Substitutions in a nanobody against an OmpR family response regulator

An arginine near the end of the target's last helix marks this site, offering a long aliphatic stem beneath its charged tip. Beside it lie hydrophobic side chains, a loop aspartate and the exposed N-terminal backbone. The target is a DNA-binding response regulator of the OmpR family from Parvularcula, and the binder is a nanobody (VHH).

Target sequence: MTTTLILLAEDNVMIGMMMQLDLQDAGYEVAGPAVTNAAALKLLAGSRPALALVDIDLKDGDSGLDLARTLKDEFDVPTLFVTGQTQEASGEALGVLTKPFQSETLLSSVEAALDYIRTGTQPAPQPGLIWF

Starting nanobody: QVKLQQSGGGLVQPGGSLRLSCAASESIAGALLLGWYRQAPGNQRELVATIGWFGKLKYADSVKGRFTISRDNAKNTVYLQMNNLEPGDTAVYYCNLETLDGGLEYEEYWGQGTQVTVSS

A model of the two together, with the target as the first chain:
């Protein structure tokens, strides 16, 4: 029995730290925050996250869209985008959570994504959270 | 708790075929990983084939082209079709299911094992 691991890719340090603390307080383990695609992928050594939380706009011109595609195709890891750039979101991820959000909304969205993963059944939409 | 019940093993001649079955007591639709592993005496358990959450198939190099993993979600069953068997395939085969337990923890379940013996 192993604690659920969440990969977090977010290049804003303060947002990433707040998300990490919220997730850890809720009982998850967090890999990250990673600020680039390369850093996020390096964190996959030795463990497989159940879910990745990925901002579309990452450091050094990296795209969270490319990261989500790689996570799906090469690592079998589902993604939930967490971004203010929802117009760029695409079907590589399970869905998108729109910034800004409160901690409670982050946690409920993660729970919904993990329920989706666990059951294979897409959840109902929520304000700020859209499934593809 | 999920129970995994295996069937389909036995003794075959080289070049023969077997199909292994692994029936789960609960739905496998949301499984993070469905897999078959094998262990020969004196060796560590090794991966044979897996199906990921997105349906991606992975095979050990030694079985590619000869073995096929598949699933039937309506029957909550995963299969391993083994063709052109060789003496090196002799082992106890185990099915494996990995899933989330309420979202906070991974759970891993193993079948009881079934012997496959390929006589030379």
């Amino acid at each position: 029995m192993t604690t659920t691991l969440i990969l977090l890719a977010e290049d804003n340090v303060m947002i990433g730290m707040m998300m990490q603390l919220d997730l850890q307080d809720a009982g998850y383990e967090v890999a990250g925050p990673a600020v680039t695609n390369a850093a996020a992928l390096k964190l996959l050594a030795g463990s497989r996250p159940a879910l990745a939380l990925v901002d579309i706009d990452l450091k050094d011109g990296d795209s969270g869209l490319d990261l989500a595609r790689t996570l799906k195709d090469e690592f079998d890891v589902p993604t939930l985008f967490v971004t203010g750039q929802t117009q760029e979101a695409s079907g590589e991820a399970l869905g998108v959570l729109t910034k800004p959000f409160q901690s409670e909304t982050l946690l409920s969205s993660v729970e919904a994504a993990l329920d989706y993963i666990r059951t294979g059944t897409q959840p109902a939409p929520q304000p700020g959270l859209i499934w593809f | 708790q999920v129970k995994l019940q295996q069937s389909g093993g036995g003794l075959v001649q080289p070049g023969g075929s077997l199909r292994l079955s692994c029936a789960a007591s609960e739905s496998i639709a949301g499984a993070l990983l469905l897999g078959w592993y094998r262990q020969a005496p004196g060796n560590q358990r090794e991966l044979v084939a897996t199906i990921g959450w997105f349906g991606k198939l992975k095979y050990a190099d030694s079985v590619k082209g000869r073995f096929t993993i598949s699933r039937d979600n309506a029957k909550n069953t995963v299969y391993l079709q083994m063709n052109n068997l060789e003496p090196g395939d002799t082992a106890v085969y185990y099915c494996n299911l990995e899933t989330l337990d309420g979202g906070l923890e991974y759970e891993e379940y193993w079948g009881q094992g079934t012997q496959v013996t390929v006589s030379s």

Nothing here is measured in a laboratory: the structures are predicted, and each effect is judged from the computed interface. Numbering is sequential along each chain and follows no antibody scheme.

At the start, the binder's CDR2 places Trp53 and Phe54 around target Asp76 and Pro78. Its CDR3 sets Leu100 against the target arginine, Arg118, and then runs along the target's N-terminus. Each mutant is made from and compared with the baseline, the best design so far.

1. Once Leu100Tyr and Tyr106Trp are introduced, the predicted interaction weakens greatly. In the baseline, binder Leu100 rests against target Ala50, Leu114, Ile117 and Arg118, while binder Tyr106 hydrogen-bonds to the target backbone at Leu5, Arg48 and Ala50. The mutant cannot be placed reliably. The larger rings may crowd these sites, but their effects cannot be separated.

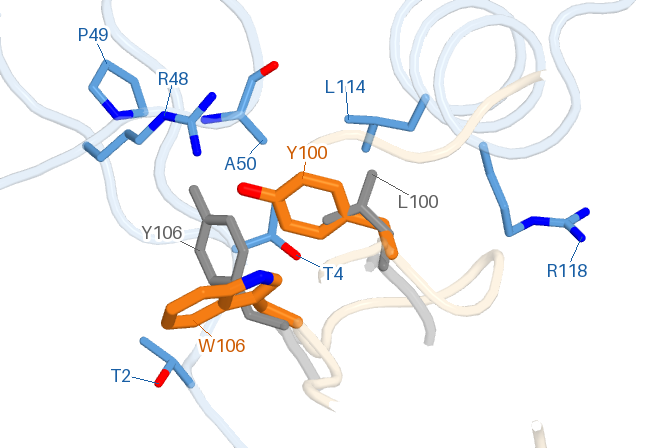
Leu100Tyr and Tyr106Trp, with old side chains in gray, new ones in orange, and target residues including Thr4, Ala50, Leu114 and Arg118 in blue. These views use one predicted model apiece and draw its polar contacts as dashes; the text counts only contacts that most of the models share.

2. Once Trp53Leu and Thr99Gln are made, the binder is expected to grip more loosely than the baseline. Binder Trp53 covers target Pro78, Leu94 and Ile117 and donates a hydrogen bond to the Ile117 backbone. Of these three, leucine reaches only Pro78, and binder Leu100 also loses target Arg118. Position 99 hardly engages the target in either form, so the missing indole is the likelier cause.

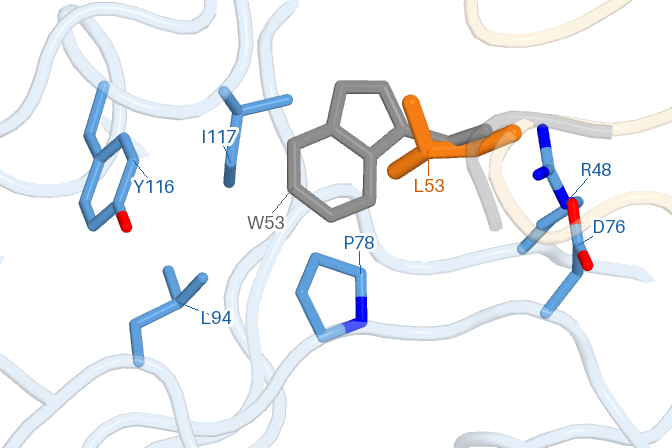
Trp53Leu beside target Asp76, Pro78, Leu94 and Ile117.

3. After Tyr106Gln, the binder is predicted to bind about as before. Glutamine keeps the hydrogen bonds to the backbone of target Thr2 and Leu5 and still lies against Thr4, but gives up contacts with Thr3, Arg48 and Ala50. The aromatic ring thus seems dispensable. The baseline stays unchanged.

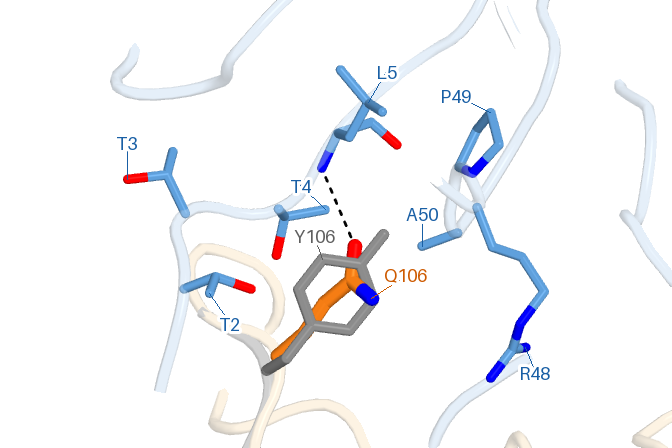
Tyr106Gln beside target Thr2, Thr4, Leu5, Arg48 and Ala50.

4. The computed result for Trp53Ile with Leu100Gln is a large setback. Both original side chains touch target Ile117 and its hydrophobic neighbours, and no dependable complex emerges without them. Isoleucine lacks the reach of tryptophan and glutamine brings a polar amide to a mostly nonpolar patch, so either could contribute.

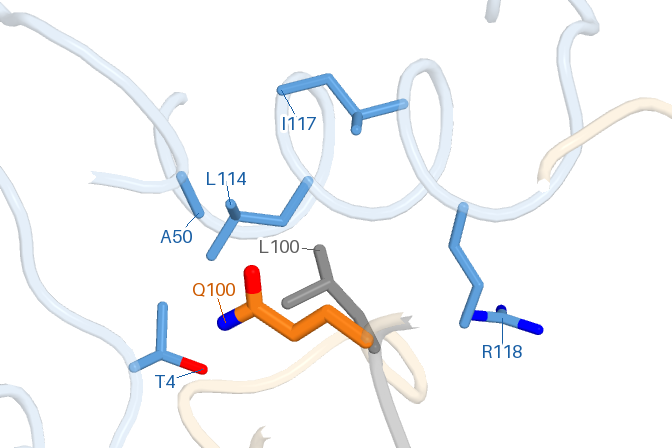
Leu100Gln, laid onto the earlier design's pose, near target Ala50, Leu114, Ile117 and Arg118.

5. Once Gly30Asn is introduced, the modelled interaction strengthens. This CDR1 glycine only grazes the end of the target helix, whereas asparagine lies against target Arg118 and Thr119 and hydrogen-bonds to the Thr119 backbone. Helix ends expose unpaired carbonyls, which plausibly suit an amide. CDR3 also shifts, losing some backbone bonds to target Thr4 as binder Leu104 settles against target Glu111, Leu114 and Asp115. This mutant becomes the baseline.

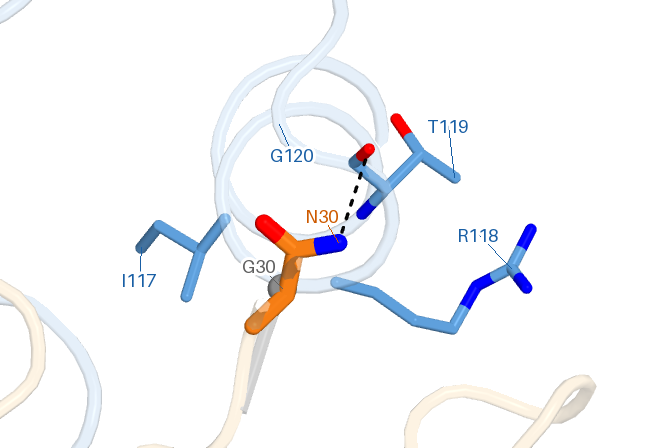
Gly30Asn beside target Ile117, Arg118, Thr119 and Gly120.

6. Once Gly102Arg and Glu105Arg are made in CDR3, the binder is expected to grip more tightly than the baseline. Binder position 105 touches target Met1 before and after, and the new Arg102 sits close to target Arg118, a normally unfavorable pairing of like charges. The contacts do not explain the gain. Both substitutions are carried forward.

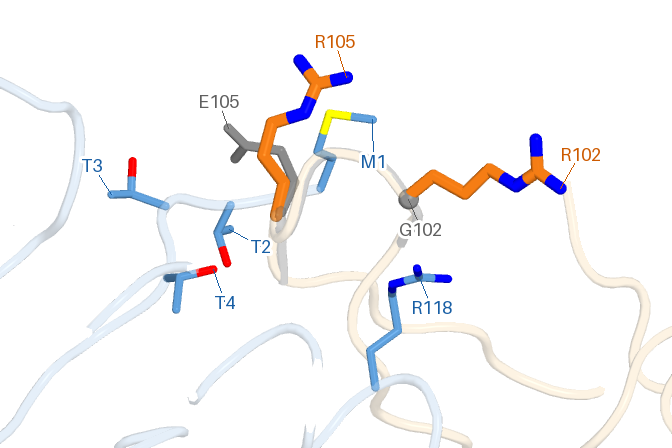
Gly102Arg and Glu105Arg with target Met1, Thr2, Thr4 and Arg118.

7. After Asn30Glu and Asp101Phe, the binder is predicted to bind far more loosely. Binder Asn30 hydrogen-bonds to the backbone of target Thr119 in the baseline, while binder Asp101 only skims target Met1 and Arg118. The mutant's placement is uncertain. Glutamate cannot donate a bond to a carbonyl, and negative charge is generally disfavored at a helix's C-terminal end, although the phenylalanine may also matter.

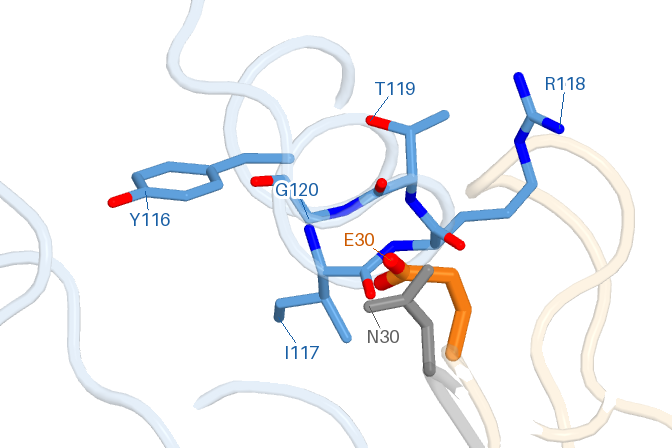
Asn30Glu, laid onto the earlier design's pose, near target Arg118, Thr119 and Gly120.

8. The predicted result for Phe54Leu is a setback. Leucine retains contact with target Lys72, Asp76 and Pro78 and adds Val77, so the local contacts do not account for it. Elsewhere, binder Leu33 leaves target Arg48, and binder Lys58 loses its bond to the backbone of target Glu74. The flat phenyl ring may seat the binder better than a branched side chain does.

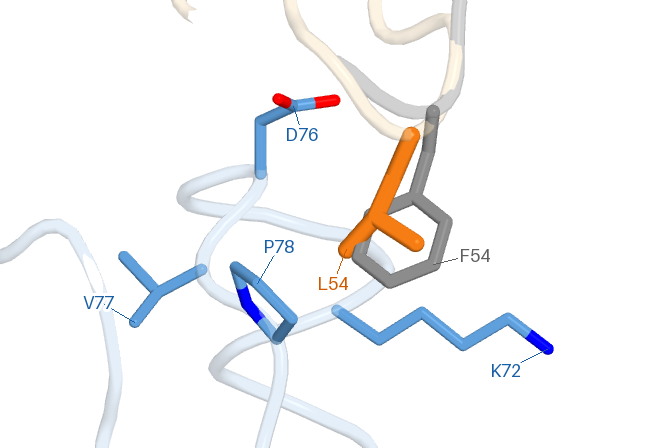
Phe54Leu against target Lys72, Asp76, Val77 and Pro78.

9. Once Gly55Ile and Lys58Tyr are introduced in CDR2, the computed interaction weakens sharply. In the baseline, binder Gly55 lies just within reach of target Asp76, and binder Lys58 bonds to the backbone of target Glu74. The mutant yields no trustworthy arrangement. The loop may need the flexibility of glycine, the amino group of lysine, or both.

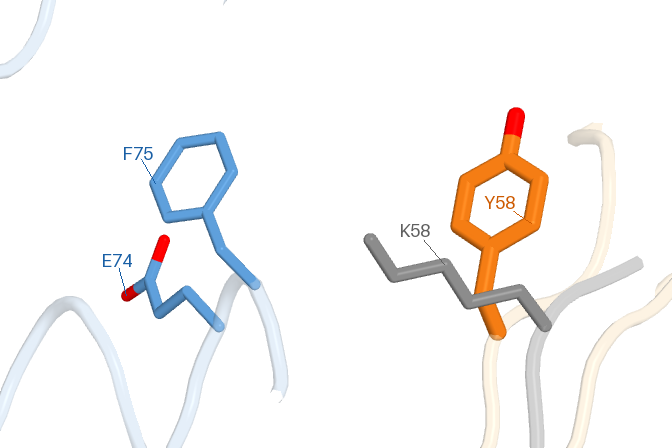
Lys58Tyr near target Glu74 and Phe75.

10. Once Gly55Tyr and Leu100Phe are made, the binder is expected to hold the target much more loosely than the baseline does. No reliable complex replaces the one in which binder Leu100 meets target Leu114, Ile117 and Arg118. Phenylalanine preserves hydrophobicity, so shape may matter here, but replacing binder Gly55 beside target Asp76 could equally be responsible.

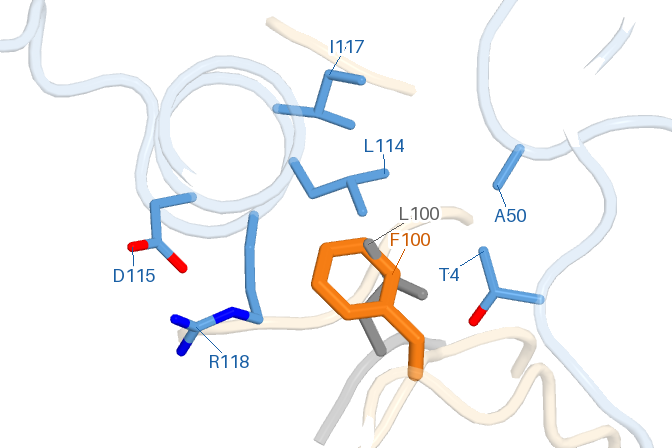
Leu100Phe near target Ala50, Leu114, Ile117 and Arg118.

11. After Tyr106Gln and Glu107Gln, the binder is predicted to bind more tightly. In this baseline, binder Tyr106 engages only target Thr2 and Thr4. Glutamine instead fits against target Thr4 and Ala50 and hydrogen-bonds to the backbone of Leu5 and Arg48, while binder position 107 trades target Met1 for a faint contact with Thr2. Tyr106Gln alone is neutral in mutant 3, so the gain may reflect the lost charge at 107, the altered baseline, or the pairing. Both substitutions enter the baseline.

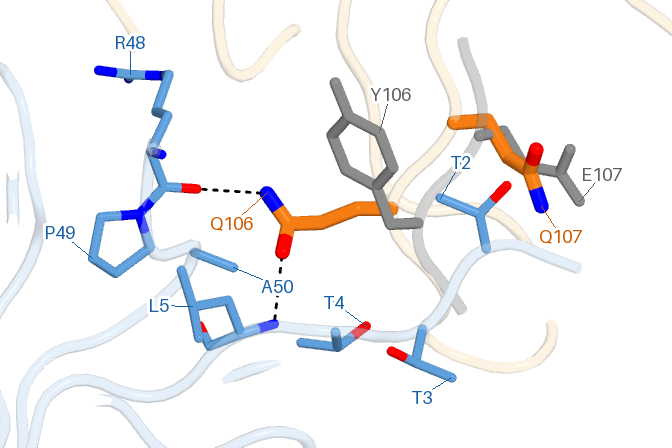
Tyr106Gln and Glu107Gln with target Thr2, Thr4, Leu5, Arg48 and Ala50.

12. Leu104Ile with Gln107Trp amounts to a large predicted setback. Binder Leu104 lies along the target helix at Glu111, Leu114, Asp115 and Arg118, whereas isoleucine sits at target Gly27 and Tyr28. The tryptophan reaches target Met1, and binder Gln106 loses its bonds to target Thr4 and Leu5. Either substitution could drive this rearrangement, which appears to draw CDR3 off the helix.

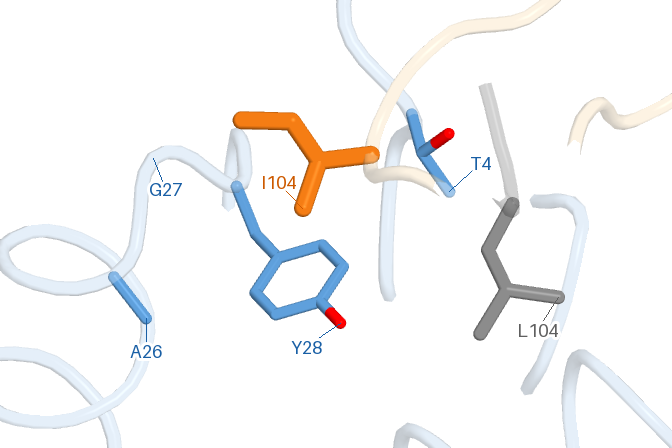
Leu104Ile, with the old binder laid onto the new pose, near target Thr4, Gly27 and Tyr28.

13. Once Gly52Ser and Phe54Leu are introduced, the modelled interaction weakens greatly. Serine gains a hydrogen bond to target Asp76, which glycine scarcely reaches, but binder position 54 loses target Asp76 and Pro78 and keeps only Lys72. Phe54Leu is already unfavorable alone in mutant 8, and the serine may displace it further.

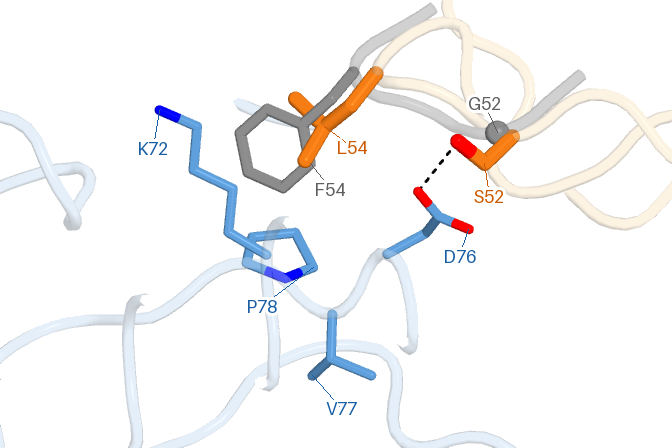
Gly52Ser and Phe54Leu beside target Lys72, Asp76 and Pro78.

14. Once Asn30Leu and Leu104Phe are made, the predicted grip is far looser than that of the baseline. Leucine at binder position 30 still touches target Arg118 and Thr119, but its side chain cannot hydrogen-bond to their backbone as asparagine does. Binder Phe104 stays on the helix but loses target Arg118. The missing hydrogen bonds are a plausible cause, though neither substitution is tested alone.

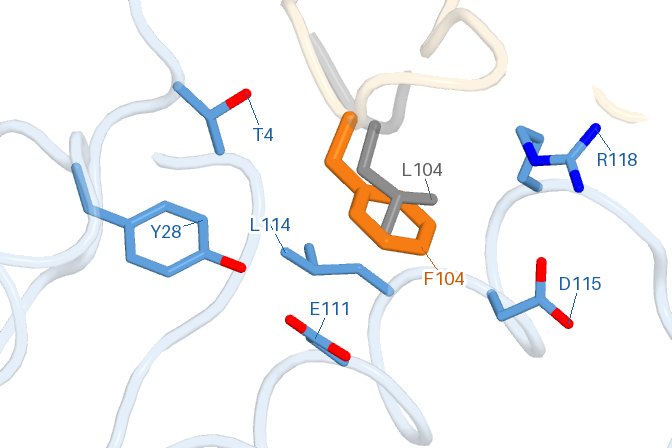
Leu104Phe with target Glu111, Leu114, Asp115 and Arg118.

15. After Leu100Gln and Gln107Lys, the binder is expected to bind much more weakly. Its position on the target is left unresolved. Binder Gln107 only brushes target Thr2 in the baseline, so the likelier cause is the loss of nonpolar packing between binder Leu100 and target Leu114, Ile117 and Arg118.

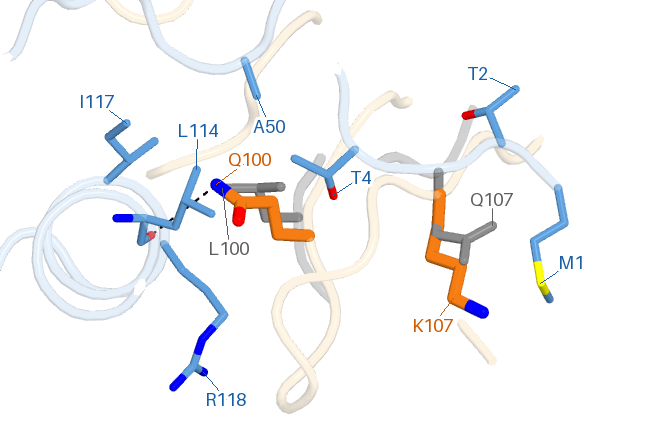
Leu100Gln and Gln107Lys with target Thr2, Leu114, Ile117 and Arg118.

16. The computed result for Arg105Lys is a neutral change. Both side chains are positive and make only glancing contacts near target Thr2 and Thr4, which probably explains why they are interchangeable. The baseline keeps its arginine.

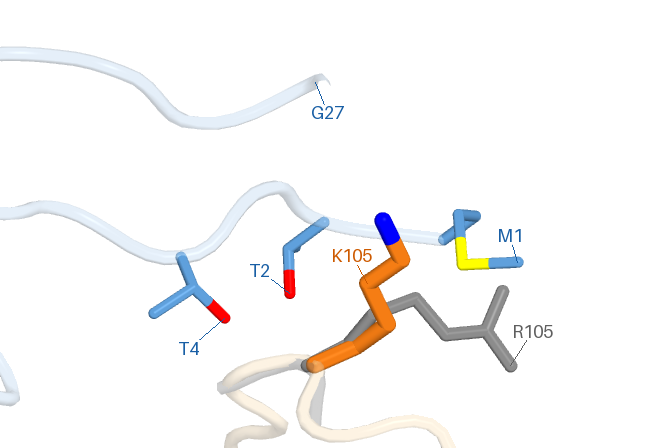
Arg105Lys near target Met1, Thr2, Thr4 and Gly27.

17. Once Phe54His and Gln106Leu are introduced, the predicted interaction weakens markedly. Histidine preserves the phenylalanine's contacts and adds a hydrogen bond to target Asp76. Leucine at binder position 106 forfeits the bonds to the backbone of target Leu5 and Arg48, along with packing against Thr4 and Ala50. These losses may outweigh the new bonds from CDR2, although a more polar ring could carry its own cost.

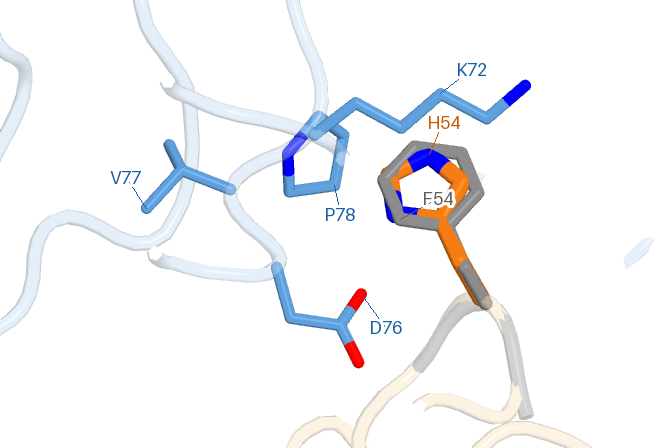
Phe54His against target Lys72, Asp76, Val77 and Pro78.

18. Once Phe54Leu and Leu100Asn are made, the binder is expected to grip far more loosely than the baseline. No convincing complex is obtained. The pair removes the ring that lies on target Lys72 and Pro78 and puts a short polar group where leucine meets target Leu114 and Ile117, probably weakening both patches.

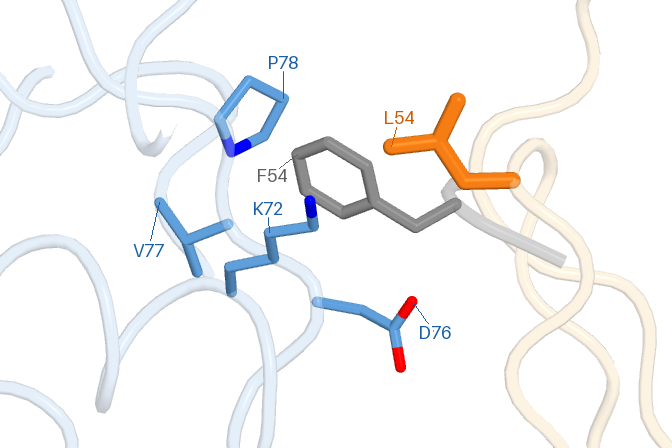
Phe54Leu, laid onto the earlier design's pose, near target Lys72, Asp76 and Pro78.

The best design overall is mutant 11, which carries Gly30Asn, Gly102Arg, Glu105Arg, Tyr106Gln and Glu107Gln. It is predicted to bind far better than the starting nanobody, and its interface is modelled with confidence.

Final sequence: QVKLQQSGGGLVQPGGSLRLSCAASESIANALLLGWYRQAPGNQRELVATIGWFGKLKYADSVKGRFTISRDNAKNTVYLQMNNLEPGDTAVYYCNLETLDRGLRQQEYWGQGTQVTVSS

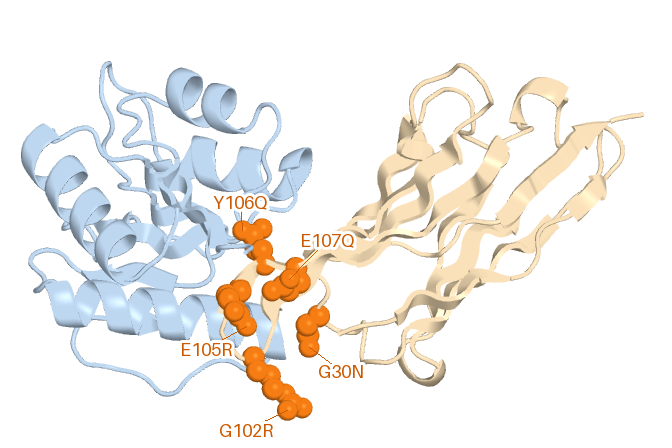
The final complex, with the target in pale blue, the binder in pale orange, and side chains that differ from the start as orange spheres.

The predictions favor a binder that covers the target's hydrophobic surface and offers hydrogen bonds to the exposed backbone around it. In CDR2, they favor Trp53 over target Pro78, Leu94 and Ile117, and Phe54 against target Lys72, Asp76 and Pro78. In CDR3, they favor leucines at positions 100 and 104, lying against target Leu114 and Arg118.

Around this core, amides appear to suit binder position 30, where asparagine meets the helix end, and position 106, where glutamine reaches the backbone of target Leu5 and Arg48. Binder Lys58 bonds to the backbone of target Glu74, and binder Glu98, which is never varied, forms a salt bridge with target Arg48. Arginines at binder positions 102 and 105 are favored as a pair without a clear structural reason, and lysine serves about as well at 105.

The predictions disfavor leucine at binder position 54. They also disfavor mutants with polar or aromatic residues at 100, aliphatic residues at 53, bulky residues at 55, isoleucine or phenylalanine at 104, glutamate at 30, or leucine in place of either amide, although that evidence comes from paired substitutions. An added hydrogen bond to target Asp76 does not appear to compensate for losing established packing and backbone bonds.